# Nanobody variants against a DUF4936 domain-containing protein

The target was a DUF4936 domain-containing protein from Chromobacteriaceae.

Target sequence, possibly a single domain: MTATLYCYFKAPAEPETVLNRFRALQMELAAAGWAGELLRRCDDADTWMEVYPGIADRDVFRSAWQAARLRHGLSLPASEEWFQPL

Starting nanobody, numbered sequentially along the chain: EVQLVESGGGVVQPGGSLRLSCAASGFTISDYGMYWYRQAAGIERELIASIYPNGGIYYVDSVKGRFTISRDNSENTMYLQMNSLRAEDTGLYYCAKELDADDWFEDTSLDEQYVWGQGTLVTVSS

Backbone model:
Amino acid sequence: MTATLYCYFKAPAEPETVLNRFRALQMELAAAGWAGELLRRCDDADTWMEVYPGIADRDVFRSAWQAARLRHGLSLPASEEWFQPL
Amino acid sequence: EVQLVESGGGVVQPGGSLRLSCAASGFTISDYGMYWYRQAAGIERELIASIYPNGGIYYVDSVKGRFTISRDNSENTMYLQMNSLRAEDTGLYYCAKELDADDWFEDTSLDEQYVWGQGTLVTVSS
């Protein structure tokens, strides 16, 4: 059974630069087999969310994801929530 | 105890090839993301390539098509095959194992994010 990571946070003051870094992050993870999206909350444009569905091993993914965020300069405070199908 | 030992570095002419090895002990290499980094003098370590338990592989653009990352799970060893070497490939090459997952990471240092080997030196010069 796979799980989805939802990670939401407040966008920083320089959103153009940060968006480019998230694009690079998600290209790296997608090359490794972990497709993701970056979303913006409809009623609060300053709230962004990363979504990574289809995660088979949460510990392996979380370690790779955290390392990649650090390499891309994205060590932002964030809330992580993991969900699986009912 | 987790340990990583790199080998296979040396001096080579431009256009030449080297194969680096990273022998792992204290853990099963196929269970973790594993990485090659390099460090030229006076520069921060830079990611070269990664291989993940799911078989996913990533290369930075500067080495894509020239370098190949692989692993041999029966020998618990990761490799980096380096072809078409250039002067700018000169540096100290490290293998790295990512740490076990945490609920939250507050560490912004590469030294604390990974377990590192001691490095193997690659010199590309005429």

All structures and binding effects described here were computed, and none was measured.

## Variant 1: E98V

Introduced into the binder, E98V compromised predicted affinity relative to the template, the best design so far and here the starting nanobody. In CDR3, E98 had rested against target S63 and hydrogen-bonded to the backbone of A64. The variant could not be placed reliably on the target, possibly because valine's short, nonpolar side chain cannot make that bond.

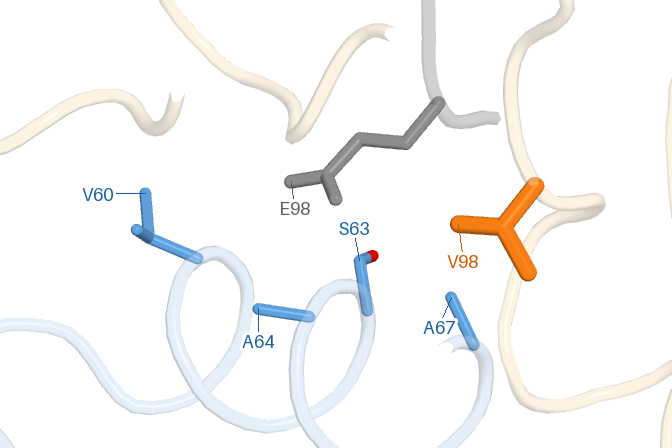
E98V near target V60, S63, A64 and A67, with the old side chain gray, the new one orange and target residues blue. Here and below, any dashes link polar atoms that lie close in one sampled model; the description keeps to bonds found in a majority of the models.

## Variant 2: P53E/I57T/T108L

Under P53E/I57T/T108L, computed affinity moved downward. P53 in CDR2 had packed against target V60, whereas binder I57 only grazed target A32 and A31, and binder T108 grazed target L70. No dependable binding mode emerged. A charge beside nonpolar V60 may have been unfavorable, but the swaps were not separated.

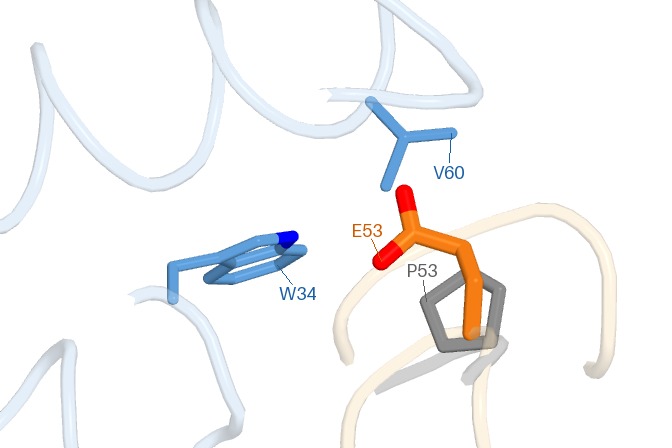
P53E overlaid on the template's pose, with target W34 and V60.

## Variant 3: P53F

The P53F variant was predicted to associate less readily than the template. Its position on the target was uncertain, although the swap kept this site nonpolar. Proline's compact ring or its restraint on the CDR2 backbone may therefore have mattered beside target V60.

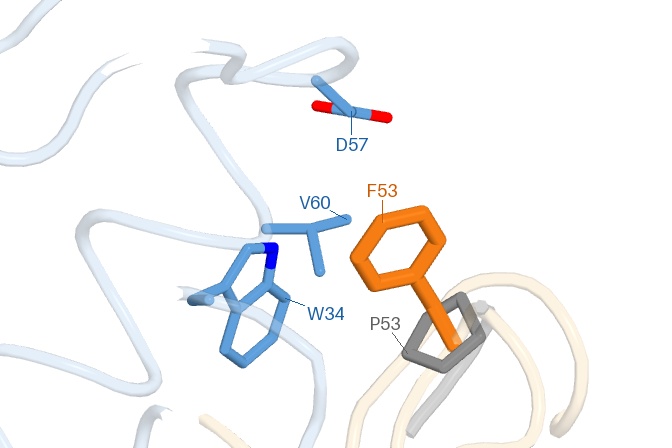
P53F overlaid on the template's pose, with target W34, D57 and V60.

## Variant 4: A101M

A101M was classed as affinity-reducing in the predictions. A101 in CDR3 had lain against target D59, and the methionine variant gave no trustworthy complex. A long hydrophobic side chain may have been poorly suited to this charged surface.

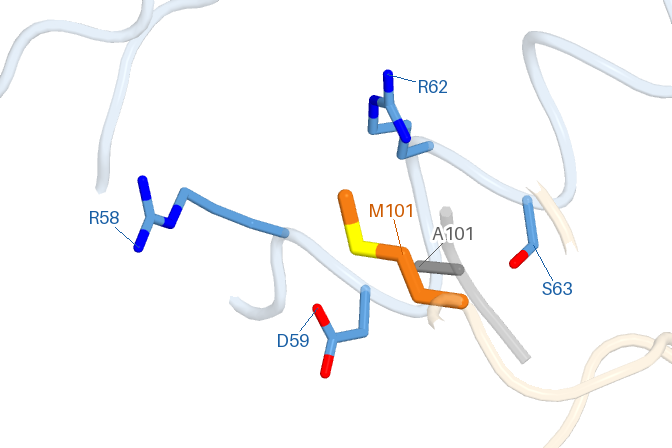
A101M with target R58, D59, R62 and S63.

## Variant 5: T108L

Given T108L, the binder was expected to bind about as well as before. Threonine and leucine at this CDR3 position both merely brushed target L70, consistent with a peripheral site. The template was unchanged.

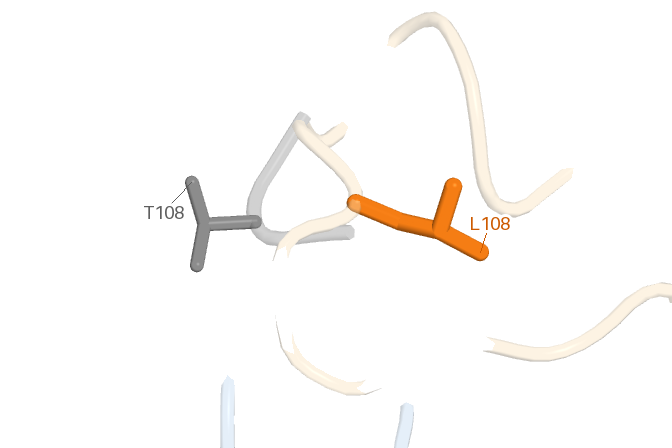
T108L, with no target residue close enough to draw.

## Variant 6: A101L

Placed in the binder, A101L gave a lower computed affinity. No reliable pose was found once leucine replaced the alanine touching target D59. Together with the methionine result, this suggested little tolerance for added hydrophobic bulk.

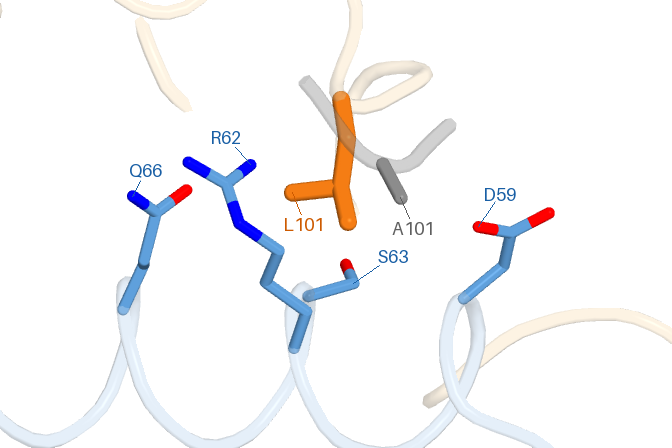
A101L with target D59, R62, S63 and Q66.

## Variant 7: D103K

Under D103K, predicted affinity hardly moved. Neither side chain at this CDR3 position held a lasting contact with the target, which probably explained the tolerance of a charge reversal. Packing between framework Y37 and target R71 was lost without evident cost. The swap was not kept.

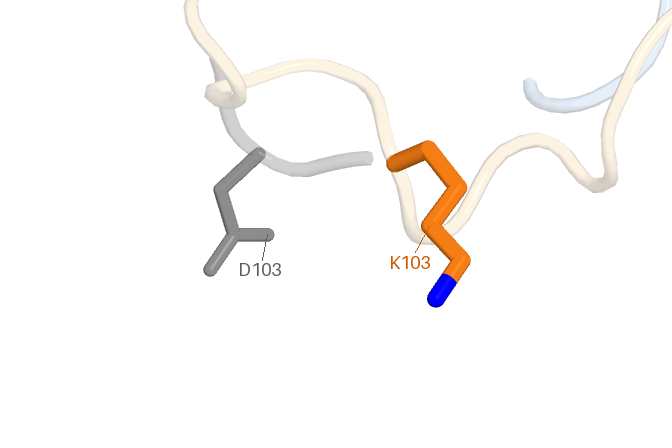
D103K, with no target residue within drawing range.

## Variant 8: W104L/T108L/S109T

The W104L/T108L/S109T variant was predicted to associate far more readily than the template. In CDR3, W104 had only skimmed target R62 and Q66, whereas the new leucine settled against target S63. Binder positions 108 and 109 stayed in marginal contact with target L70.

The smaller side chain at 104 may have let the loop fit the target helix more closely. However, only T108L had been tested alone, with a neutral result, so the gain could not be assigned to one swap. All three were carried forward as the new template.

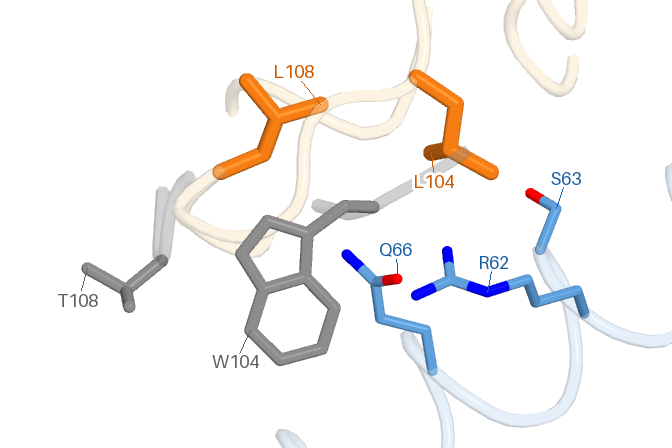
W104L and T108L with target R62, S63 and Q66.

## Variant 9: A101L

On the new template, A101L was computed to be affinity-reducing. The leucine packed against target D59 and R62, where alanine had packed against D59 alone. The added contact thus brought no benefit, again suggesting that a small residue suited this charged patch.

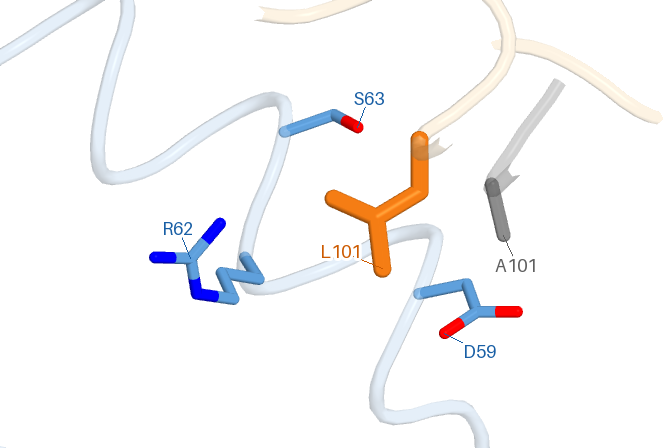
A101L with target D59, R62 and S63.

## Variant 10: N54Y

With N54Y, the binder was expected to bind far worse. In this template, N54 of CDR2 touched target A32 and W34 only lightly, yet the variant had no well-defined pose. There may have been too little room for an aromatic ring in place of the small amide.

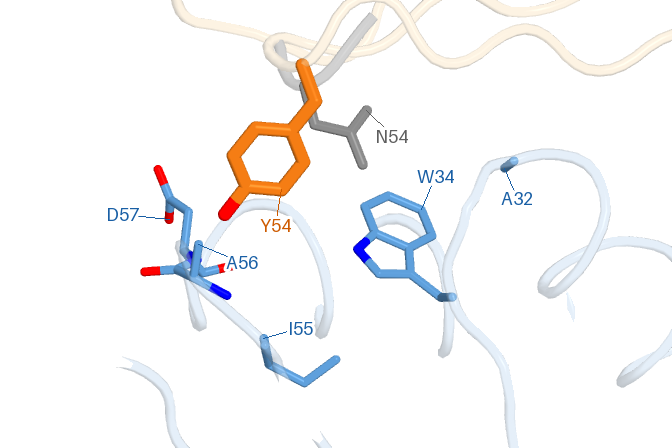
N54Y overlaid on the template's pose, with target A32, W34, I55, A56 and D57.

## Variant 11: I57R

Introducing I57R compromised modelled affinity. Isoleucine and arginine at this CDR2 position made similarly glancing contact with target A31 and A32, so the contacts did not explain the loss.

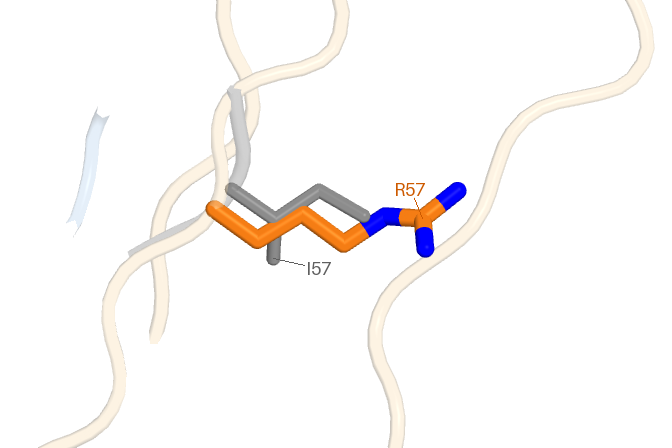
I57R, with no target residue near enough to show.

## Variant 12: L110Q

Under L110Q, predicted affinity fell. L110 in CDR3 had packed against target A67 and R71, while glutamine barely reached R71. Binder N54 gained a hydrogen bond to the target A32 backbone, and binder E98 gained contact with target A64. These apparently did not offset the lost nonpolar packing along the helix.

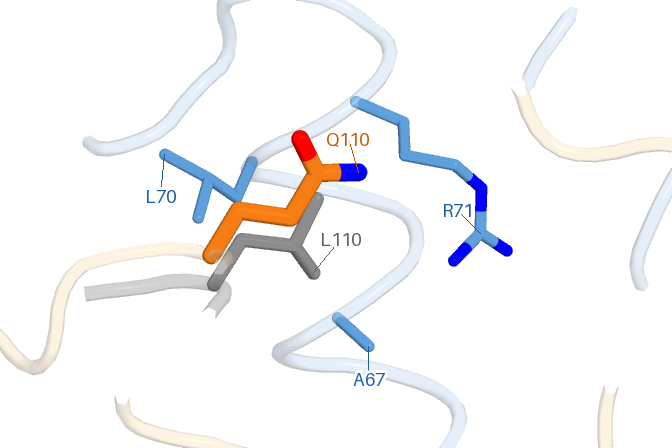
L110Q with target A67, L70 and R71.

## Variant 13: N54W/I57L/E98M

The N54W/I57L/E98M variant was computed to associate far less readily than the template. Binder E98 had rested on target S63, with N54 and I57 of CDR2 making faint contacts around target A32. The variant could not be positioned with confidence. The result echoed N54Y and E98V, but no single swap could be blamed.

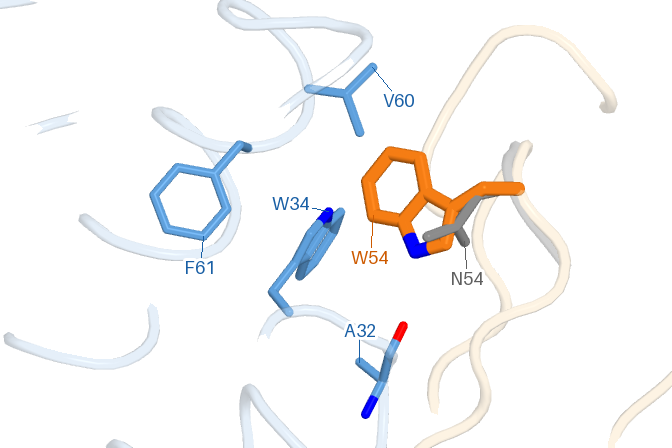
N54W overlaid on the template's pose, with target A32, W34, V60 and F61.

## Variant 14: L104T

The predictions marked L104T as affinity-reducing. Leucine's packing against target S63 disappeared, and threonine formed no persistent contact. Neighboring binder F105 took up contacts with target S63 and Q66 without making up the loss. Leucine's longer, nonpolar side chain therefore seemed useful here.

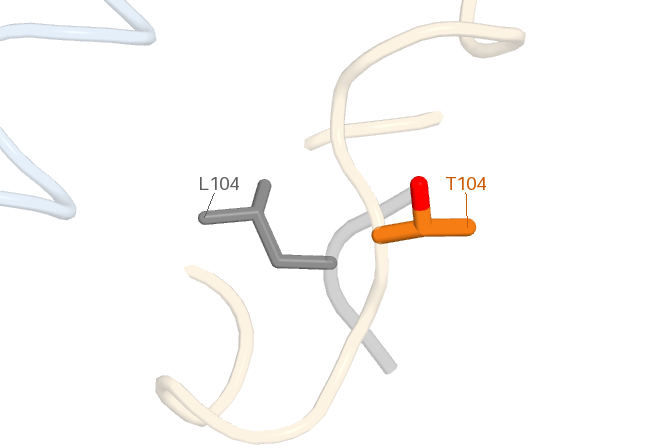
L104T, with no target residue close enough to draw.

## Variant 15: Y35L

Given Y35L, the binder was expected to bind better. Y35 in CDR1 had scarcely touched target A64, and leucine made no stable target contact. Elsewhere, binder N54 gained a hydrogen bond to the target A32 backbone, binder E98 gained packing against target A64, and binder A101 shifted from target D59 to R62.

The benefit was probably indirect, with removal of the ring allowing nearby loops to settle. This variant became the template.

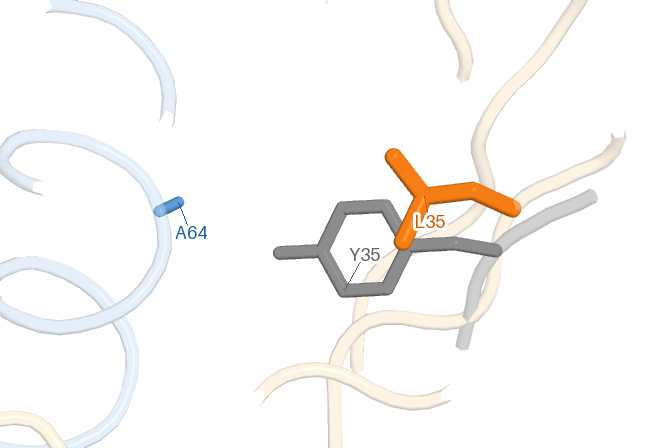
Y35L with target A64.

## Variant 16: Y52V

Introduced into the binder, Y52V severely compromised predicted affinity. Y52 in CDR2 had spanned target A32, W34 and A64, and the variant had no reliable binding mode. Valine was probably too small to cover this largely nonpolar patch as the aromatic ring had.

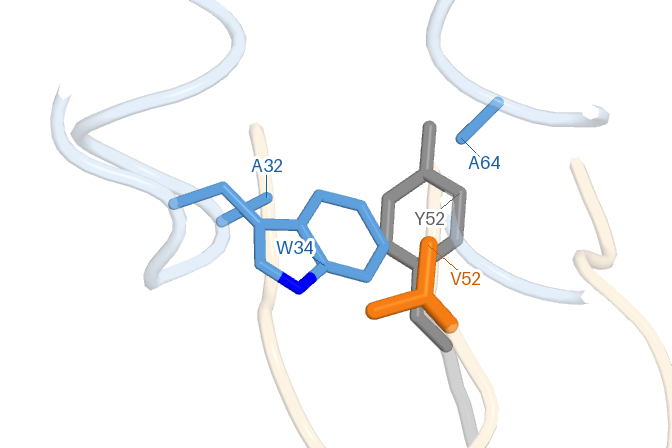
Y52V overlaid on the template's pose, with target A32, W34 and A64.

## Variant 17: Y58F

Under Y58F, computed affinity moved upward. Both rings at this CDR2 position lay against target E28, so the contacts alone did not explain the gain. Removing the hydroxyl may have lowered the cost of shedding water on binding. The swap was retained.

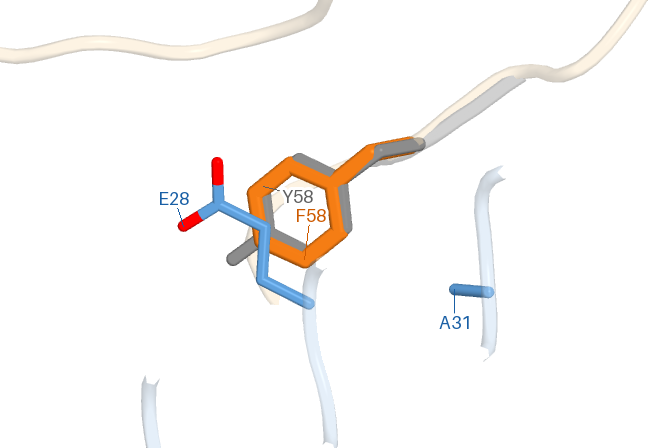
Y58F with target E28 and A31.

## Final design and target preferences

The best design was Y35L/Y58F/W104L/T108L/S109T, predicted to bind far better than the starting nanobody through a confidently modelled interface.

Final sequence: EVQLVESGGGVVQPGGSLRLSCAASGFTISDYGMLWYRQAAGIERELIASIYPNGGIFYVDSVKGRFTISRDNSENTMYLQMNSLRAEDTGLYYCAKELDADDLFEDLTLDEQYVWGQGTLVTVSS

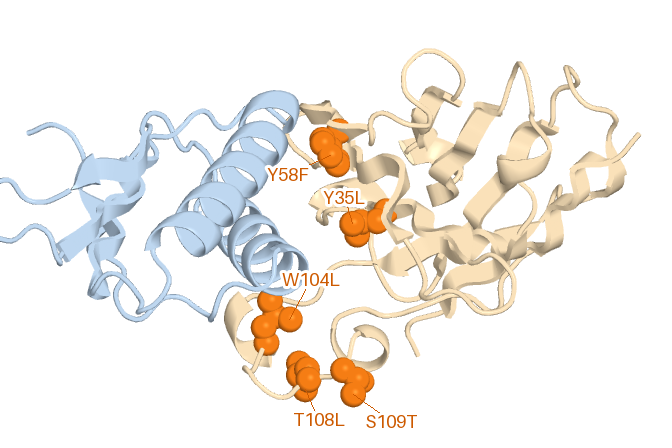
The final complex, with the target pale blue, the binder pale orange and side chains differing from the start shown as orange spheres.

In the final model, CDR3 followed the target helix bearing R62 to R71. The backbones of binder L99 and A101 hydrogen-bonded to target S63, and binder D102 formed a salt bridge with target R62. Binder L104 now lay against target Q66, A67 and L70, while binder Y37 and Y114 hydrogen-bonded to target R71. Beyond the helix, binder E106 reached target S75 and L76. Binder Y37, L99, D102, E106 and Y114 were never varied, so their preferences remained untested.

In CDR2, the predictions favored tyrosine at 52 over the target A32, W34 and A64 patch, proline at 53 against target V60, a small amide at 54 bonding to the target A32 backbone, and phenylalanine at 58 against target E28. In CDR3, they favored glutamate at 98, a small residue at 101, and leucines at 104 and 110, with leucine also preferred to tyrosine at CDR1 position 35. They disfavored added bulk at binder positions 53, 54 and 101, valine at 52 or 98, arginine at 57, and polar replacements at 104 or 110.